**Client:** The target is a bacterial RelE/StbE family addiction module toxin: MRFLYSKNAQKQFKKLDSAIQKRIKDYTQELQKLENPRKRGKALAGNLSGFWRYRVGDYRIICEIIDSELIIYAINITHRSRAYQ

The starting nanobody, numbered sequentially along its chain, is: QVQLQESGGGLVQAGGSLRLSCATSTHTSNSKAMAWFRQAPGKEREFVAVLSLIDGSTDYANSVKNRFTISRDNAKNTVYLQMNSLKPEDTAVYYCAASKSLYRASSVSGMDNWGQGTQVTVSS

**Consultant:** All structures and binding outcomes here are computational predictions, and none has been measured.

**Client:** Were the binder to carry K32Y and D55W, how would it fare against the target?

**Consultant:** It is predicted to do better than the start, and becomes the running best. In CDR2, Asp55 only grazes the target, whereas Trp55 rests against its Leu48, Phe51, Ile62, Ile75 and Asn76. In CDR1, Tyr32, like the lysine, touches target Phe51 and hydrogen-bonds to the backbone of target Ser49. Binder Ile54 loses contact with that phenylalanine. Covering a largely hydrophobic patch plausibly helps, but this step cannot separate the two substitutions.

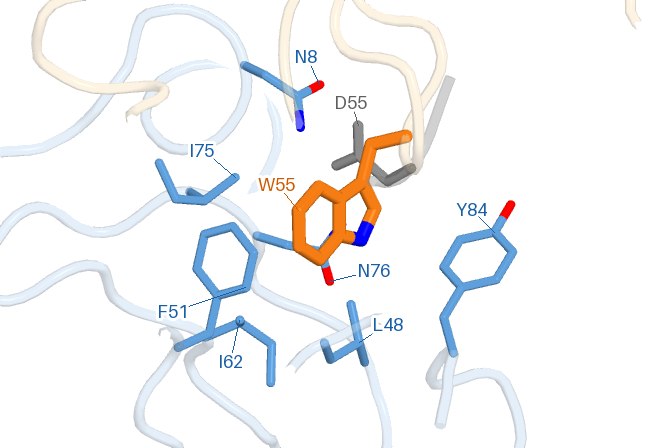
D55W, with the old side chain gray, the new one orange and target residues, including Leu48, Phe51, Ile62 and Ile75, blue. These views use one predicted model apiece and draw its polar contacts as dashes; the text counts only contacts that most of the models share.

**Client:** Could Y32L give the binder a tighter hold?

**Consultant:** No, a looser hold is predicted. Leucine still touches target Phe51, but the hydrogen bond to the target's loop at Ser49 goes, as does one between binder Tyr103 and target Glu69. The short, branched side chain may fit this spot less well.

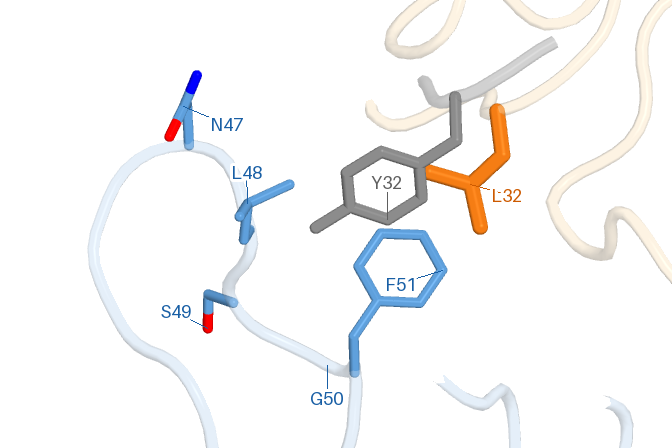
Y32L beside target Ser49 and Phe51.

**Client:** How does Y103N change affinity for the target?

**Consultant:** It lowers predicted affinity sharply. Tyr103, in CDR3, lies against target Ile66, Ile71 and Tyr73, and hydrogen-bonds to target Glu69 and, through its backbone, Glu64. The variant cannot be placed reliably, so its contacts are unknown. I infer that small, polar asparagine cannot cover this hydrophobic strand surface.

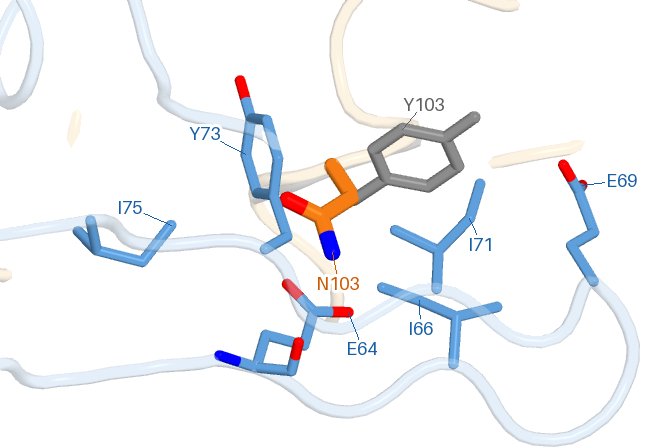
Y103N laid onto the earlier design's pose, near target Ile66, Ile71 and Tyr73.

**Client:** Is the binder improved by S101N?

**Consultant:** It appears not; predicted binding is far worse. Ser101 in CDR3 hydrogen-bonds to target Glu64, and with asparagine no dependable binding arrangement emerges. Asparagine can form hydrogen bonds too, so the difficulty may be its greater size or different geometry.

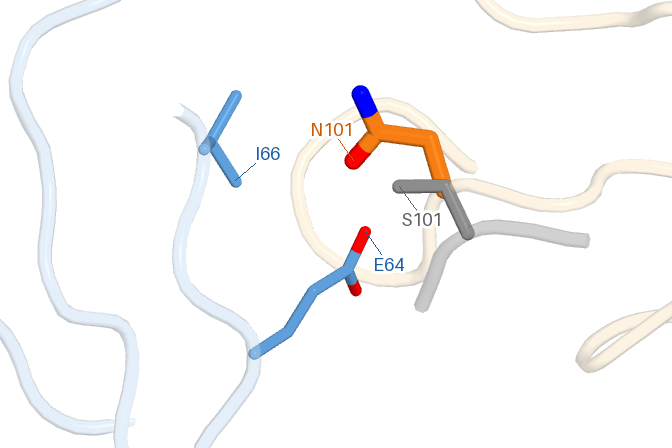
S101N with target Glu64 and Ile66.

**Client:** Would you expect D59Q to destabilise the complex?

**Consultant:** Yes, the modelled complex is less stable. Asp59 in CDR2 forms a salt bridge with Lys7 on a target helix, while neutral glutamine finds no lasting contact. Binder Trp55 also loses touch with target Phe51. The negative charge seems to be what suits this position.

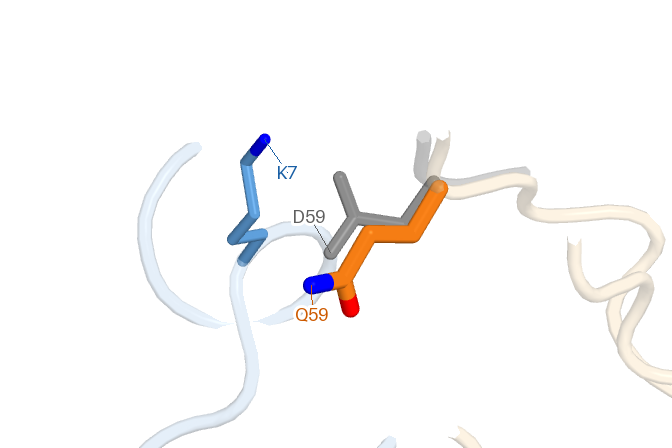
D59Q with target Lys7.

**Client:** Were the binder to carry L102I, how would it compare with the running best?

**Consultant:** It is predicted to bind better, so Ile102 is carried forward. In this CDR3 position, both isomers touch target Phe51 and Ile75 and make a backbone hydrogen bond to target Glu64. Those unchanged contacts don't explain the gain. Elsewhere, binder framework Lys65 is no longer close to target Lys7, which might ease repulsion between their positive charges.

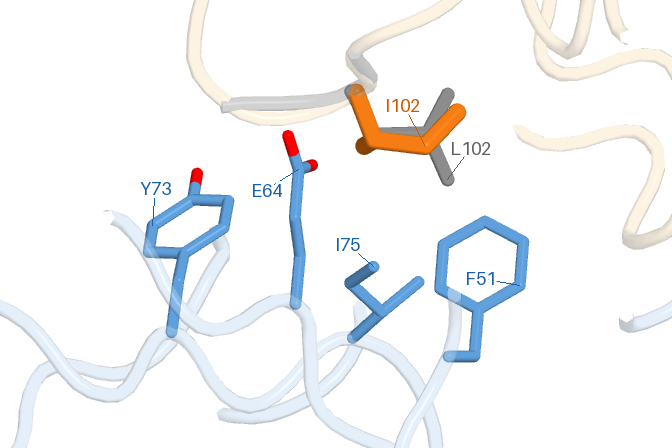
L102I among target Phe51, Glu64, Tyr73 and Ile75.

**Client:** With Ile102 in the binder, could Y103N tighten its hold?

**Consultant:** No, a much looser hold is expected, again without a trustworthy model of the complex. The new neighbour apparently cannot make up for removing the ring that covers target Ile66, Ile71 and Tyr73 and reaches Glu69.

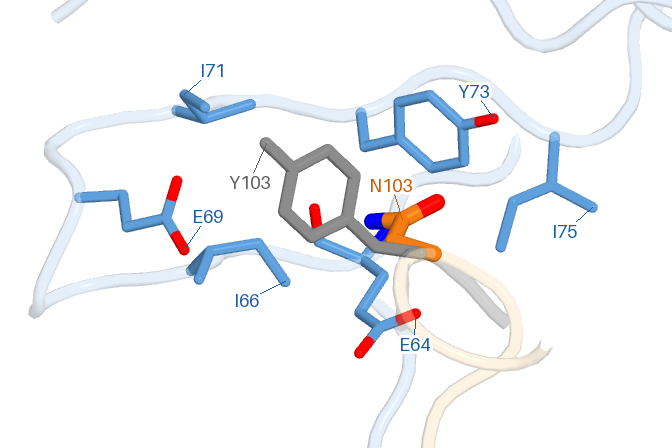
Y103N overlaid on the earlier design's pose, with target Ile66, Glu69, Ile71 and Tyr73.

**Client:** How does Y32L change affinity in this running best?

**Consultant:** It lowers the computed affinity here too. Leucine again keeps contact with target Phe51 and gives up the bond to the target's Ser49 backbone. Binder Ile54 now reaches that phenylalanine as well, but this does not rescue the variant.

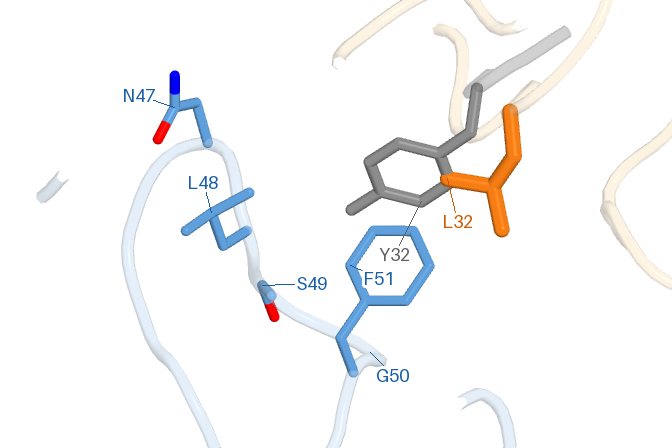
Y32L alongside target Asn47 through Phe51.

**Client:** Is the binder improved by S57Y?

**Consultant:** It appears so; predicted binding improves, and Tyr57 joins the running best. Serine at this CDR2 position touches only target Asn8. Tyrosine keeps that contact, extends to target Ile75 and hydrogen-bonds to target Gln12 and Asn76. A long ring with a polar tip plausibly suits this mixed surface between helix and strand. The gain comes even though binder Lys65 is back near target Lys7.

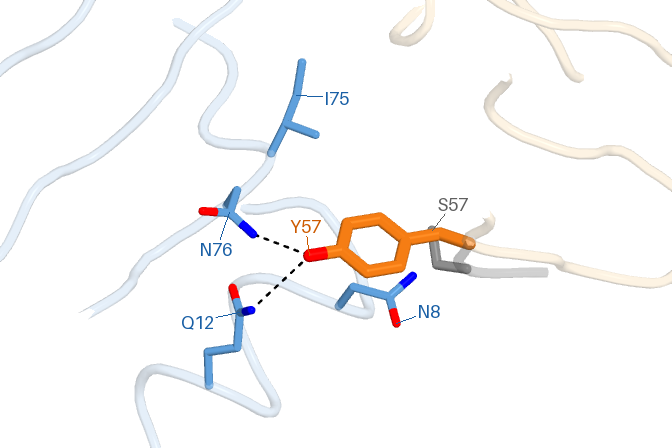
S57Y with target Asn8, Gln12, Ile75 and Asn76.

**Client:** Would you expect D59Y to destabilise the complex?

**Consultant:** Yes, I expect severe destabilisation. Tyrosine cannot reproduce the aspartate's salt bridge to target Lys7, and the variant's position on the target is uncertain. Added bulk may compound the loss of charge.

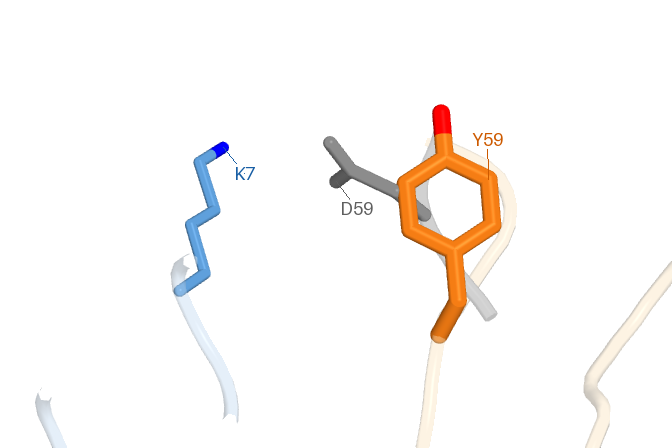
D59Y with target Lys7.

**Client:** Were the binder to carry Y32W and Y103Q, how would it fare?

**Consultant:** Far worse than the running best, by prediction. Binder Trp32 makes no consistent contact, losing target Ser49 and Phe51. Binder Gln103 keeps the backbone bond to target Glu64 and still touches Ile66 and Tyr73, but loses Ile71 and the bond to Glu69. Among other shifts, binder Tyr57 trades its bond to target Gln12 for one to Asn8. Both substituted sites give up contacts, so neither can take all the blame.

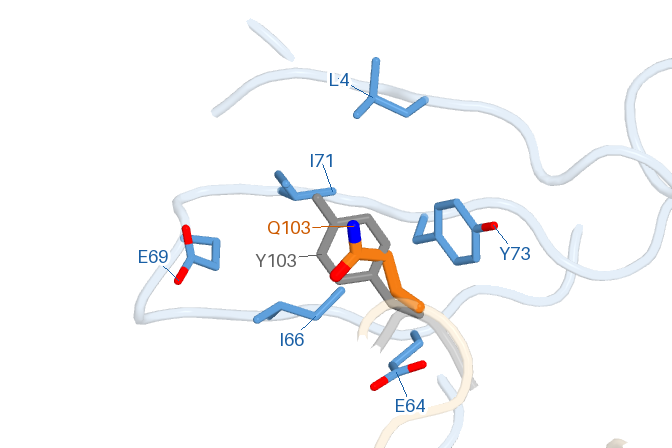
Y103Q among target Glu64, Ile66, Glu69, Ile71 and Tyr73.

**Client:** Could Y32M give a tighter hold?

**Consultant:** No, the predicted hold stays similar, and the binder keeps Tyr32. Like leucine, methionine touches target Phe51 without bonding to Ser49, so that hydrogen bond looks dispensable. Binder Ile54 gains contact with target Asn47, while binder Trp55 loses target Phe51. Methionine's flexible, unbranched chain may fit better than leucine, though the contacts don't establish this.

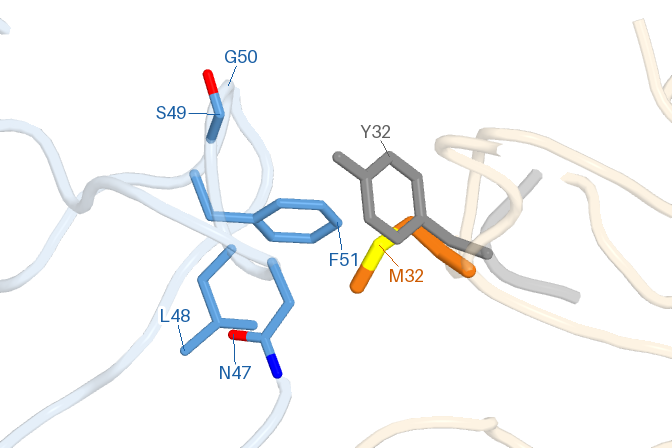
Y32M near target Asn47, Ser49 and Phe51.

**Client:** How does Y57W change affinity?

**Consultant:** It is predicted to lower it. Tryptophan retains only the contact with target Asn8, giving up Ile75 and the hydrogen bonds to Gln12 and Asn76. That suggests tyrosine's shape and hydroxyl matter more here than aromatic size.

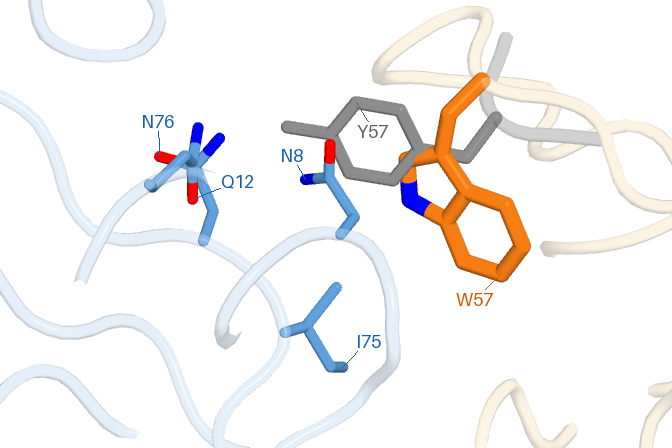
Y57W with target Asn8, Gln12, Ile75 and Asn76.

**Client:** Is the binder improved by R104T?

**Consultant:** It appears not; modelled binding worsens greatly. Arg104 in CDR3 forms a salt bridge with target Glu69, whereas short, neutral threonine has no stable partner. Binder Tyr103 also loses its hydrogen bond to that glutamate, so arginine may both supply charge and help organise the neighbouring contact.

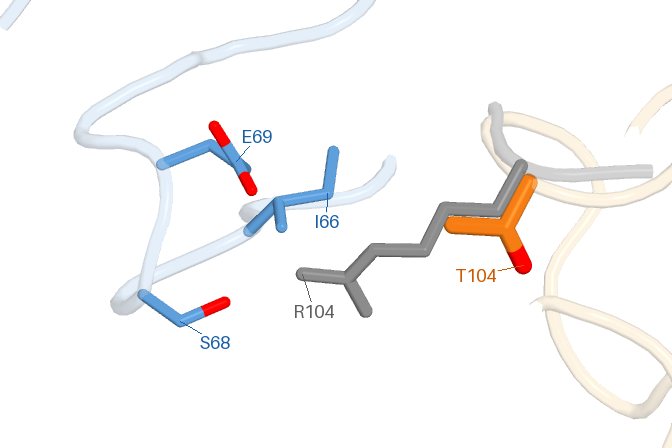
R104T with target Ile66, Ser68 and Glu69.

**Client:** Would you expect W55F with Y103K to destabilise the complex?

**Consultant:** Yes, it is predicted to be less stable. Binder Phe55 touches the same target residues as the tryptophan. Binder Lys103 keeps the backbone bond to target Glu64 and contact with Ile66 and Tyr73, but loses Ile71 and the Glu69 bond. This points toward position 103, although the smaller ring at 55 could also cost something.

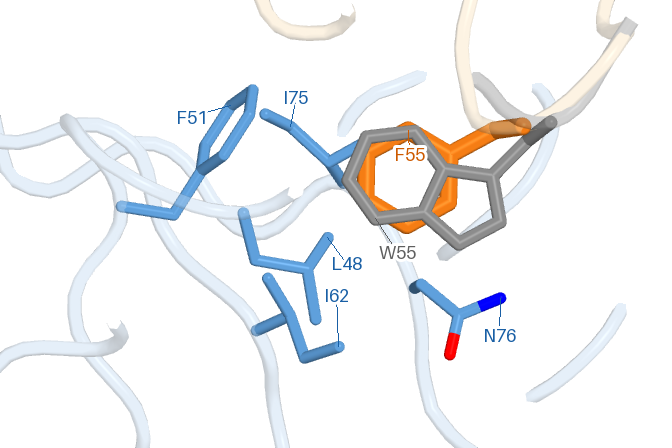
W55F against target Leu48, Phe51, Ile62, Ile75 and Asn76.

**Client:** Were the binder to carry S101N and R104M, how would it compare?

**Consultant:** It is expected to bind far worse than the running best. Binder Asn101 merely brushes target Glu64, where serine makes a hydrogen bond, and binder Met104 offers nothing in place of the salt bridge to target Glu69. Binder Tyr57 also loses target Gln12 and Ile75, and binder Tyr103 its bond to target Glu69. The result agrees with the separate steps at these positions, without showing each substitution's share.

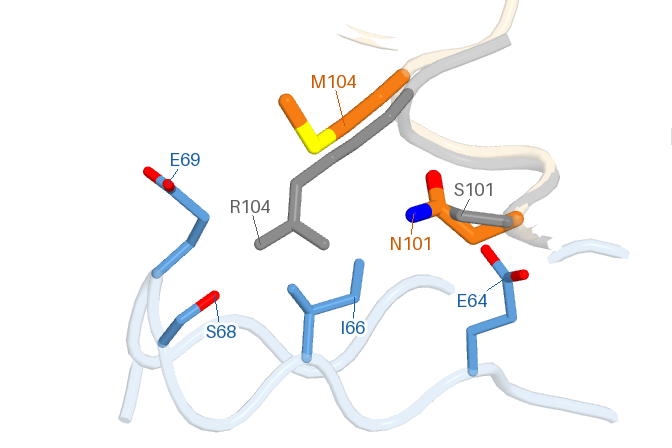
S101N and R104M with target Glu64, Ile66, Ser68 and Glu69.

**Client:** Could W55N with Y103W tighten the hold?

**Consultant:** No, the predicted hold is far looser, with no reliable placement on the target. Asparagine probably cannot cover the hydrophobic patch under binder Trp55, and tryptophan may not fit where binder Tyr103 does. Either or both could be responsible.

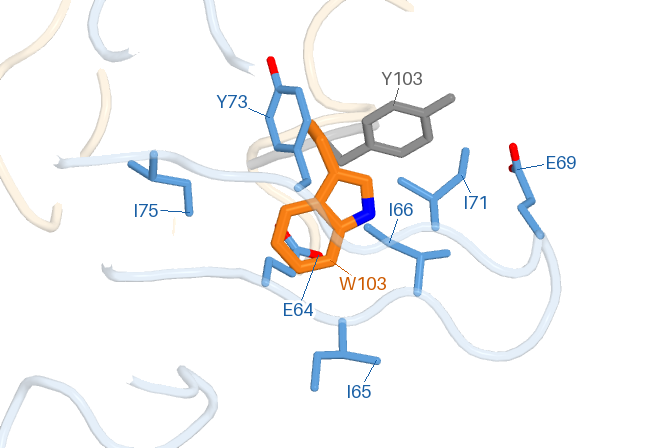
Y103W laid onto the earlier design's pose, near target Ile66, Glu69, Ile71 and Tyr73.

**Client:** How do Y32Q and W55T together change affinity?

**Consultant:** They lower computed affinity steeply, and leave the binding arrangement unresolved. Both original rings lean on target Phe51, and binder Trp55 also covers target Leu48, Ile62 and Ile75. Smaller, polar side chains presumably match that surface poorly, though their effects cannot be told apart.

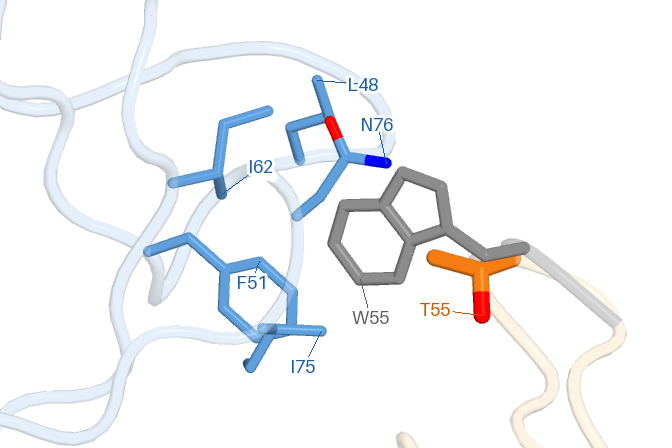
W55T overlaid on the earlier design's pose, with target Leu48, Phe51, Ile62 and Ile75.

**Client:** Is the binder improved by I54M?

**Consultant:** It appears not; predicted binding is about the same, so Ile54 stays in CDR2. Isoleucine touches Leu48 in the target's loop, and methionine adds the adjacent Asn47. An extra contact need not bring a benefit.

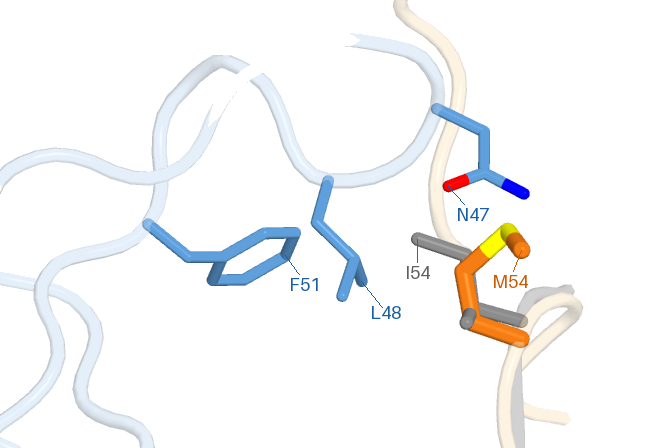
I54M near target Asn47, Leu48 and Phe51.

**Client:** Which design is best overall?

**Consultant:** The one carrying K32Y, D55W, S57Y and L102I. It is predicted to bind far better than the start, with a confidently modelled interface. Its sequence is: QVQLQESGGGLVQAGGSLRLSCATSTHTSNSYAMAWFRQAPGKEREFVAVLSLIWGYTDYANSVKNRFTISRDNAKNTVYLQMNSLKPEDTAVYYCAASKSIYRASSVSGMDNWGQGTQVTVSS

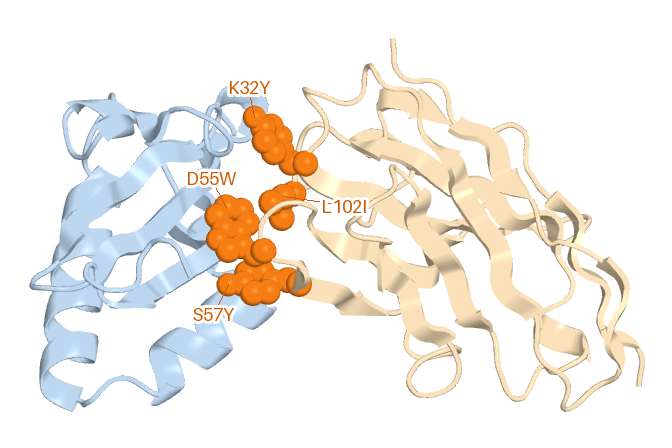
The whole final complex, with the target pale blue, the binder pale orange and side chains that differ from the start as orange spheres.

**Client:** What does this target want from a binder?

**Consultant:** The predictions favor hydrophobic cover around target Phe51 and Ile75, supplied by the binder's Trp55, Ile102 and tyrosine or methionine at 32. They also favor binder Tyr57 reaching target Gln12 and Asn76, and binder Tyr103 lying across target Ile66, Ile71 and Tyr73. Around these, they favor matched polar partners: acidic Asp59 for target Lys7, small Ser101 for target Glu64 and basic Arg104 for target Glu69. Binder position 54 accepts isoleucine or methionine.

On the binder, they argue against removing the charge at 59 or 104, and against leucine at 32, tryptophan at 57 and asparagine at 101 or 103. Small polar residues at 55 and the other replacements tried at 103 also look unfavorable, though that evidence comes only from paired substitutions.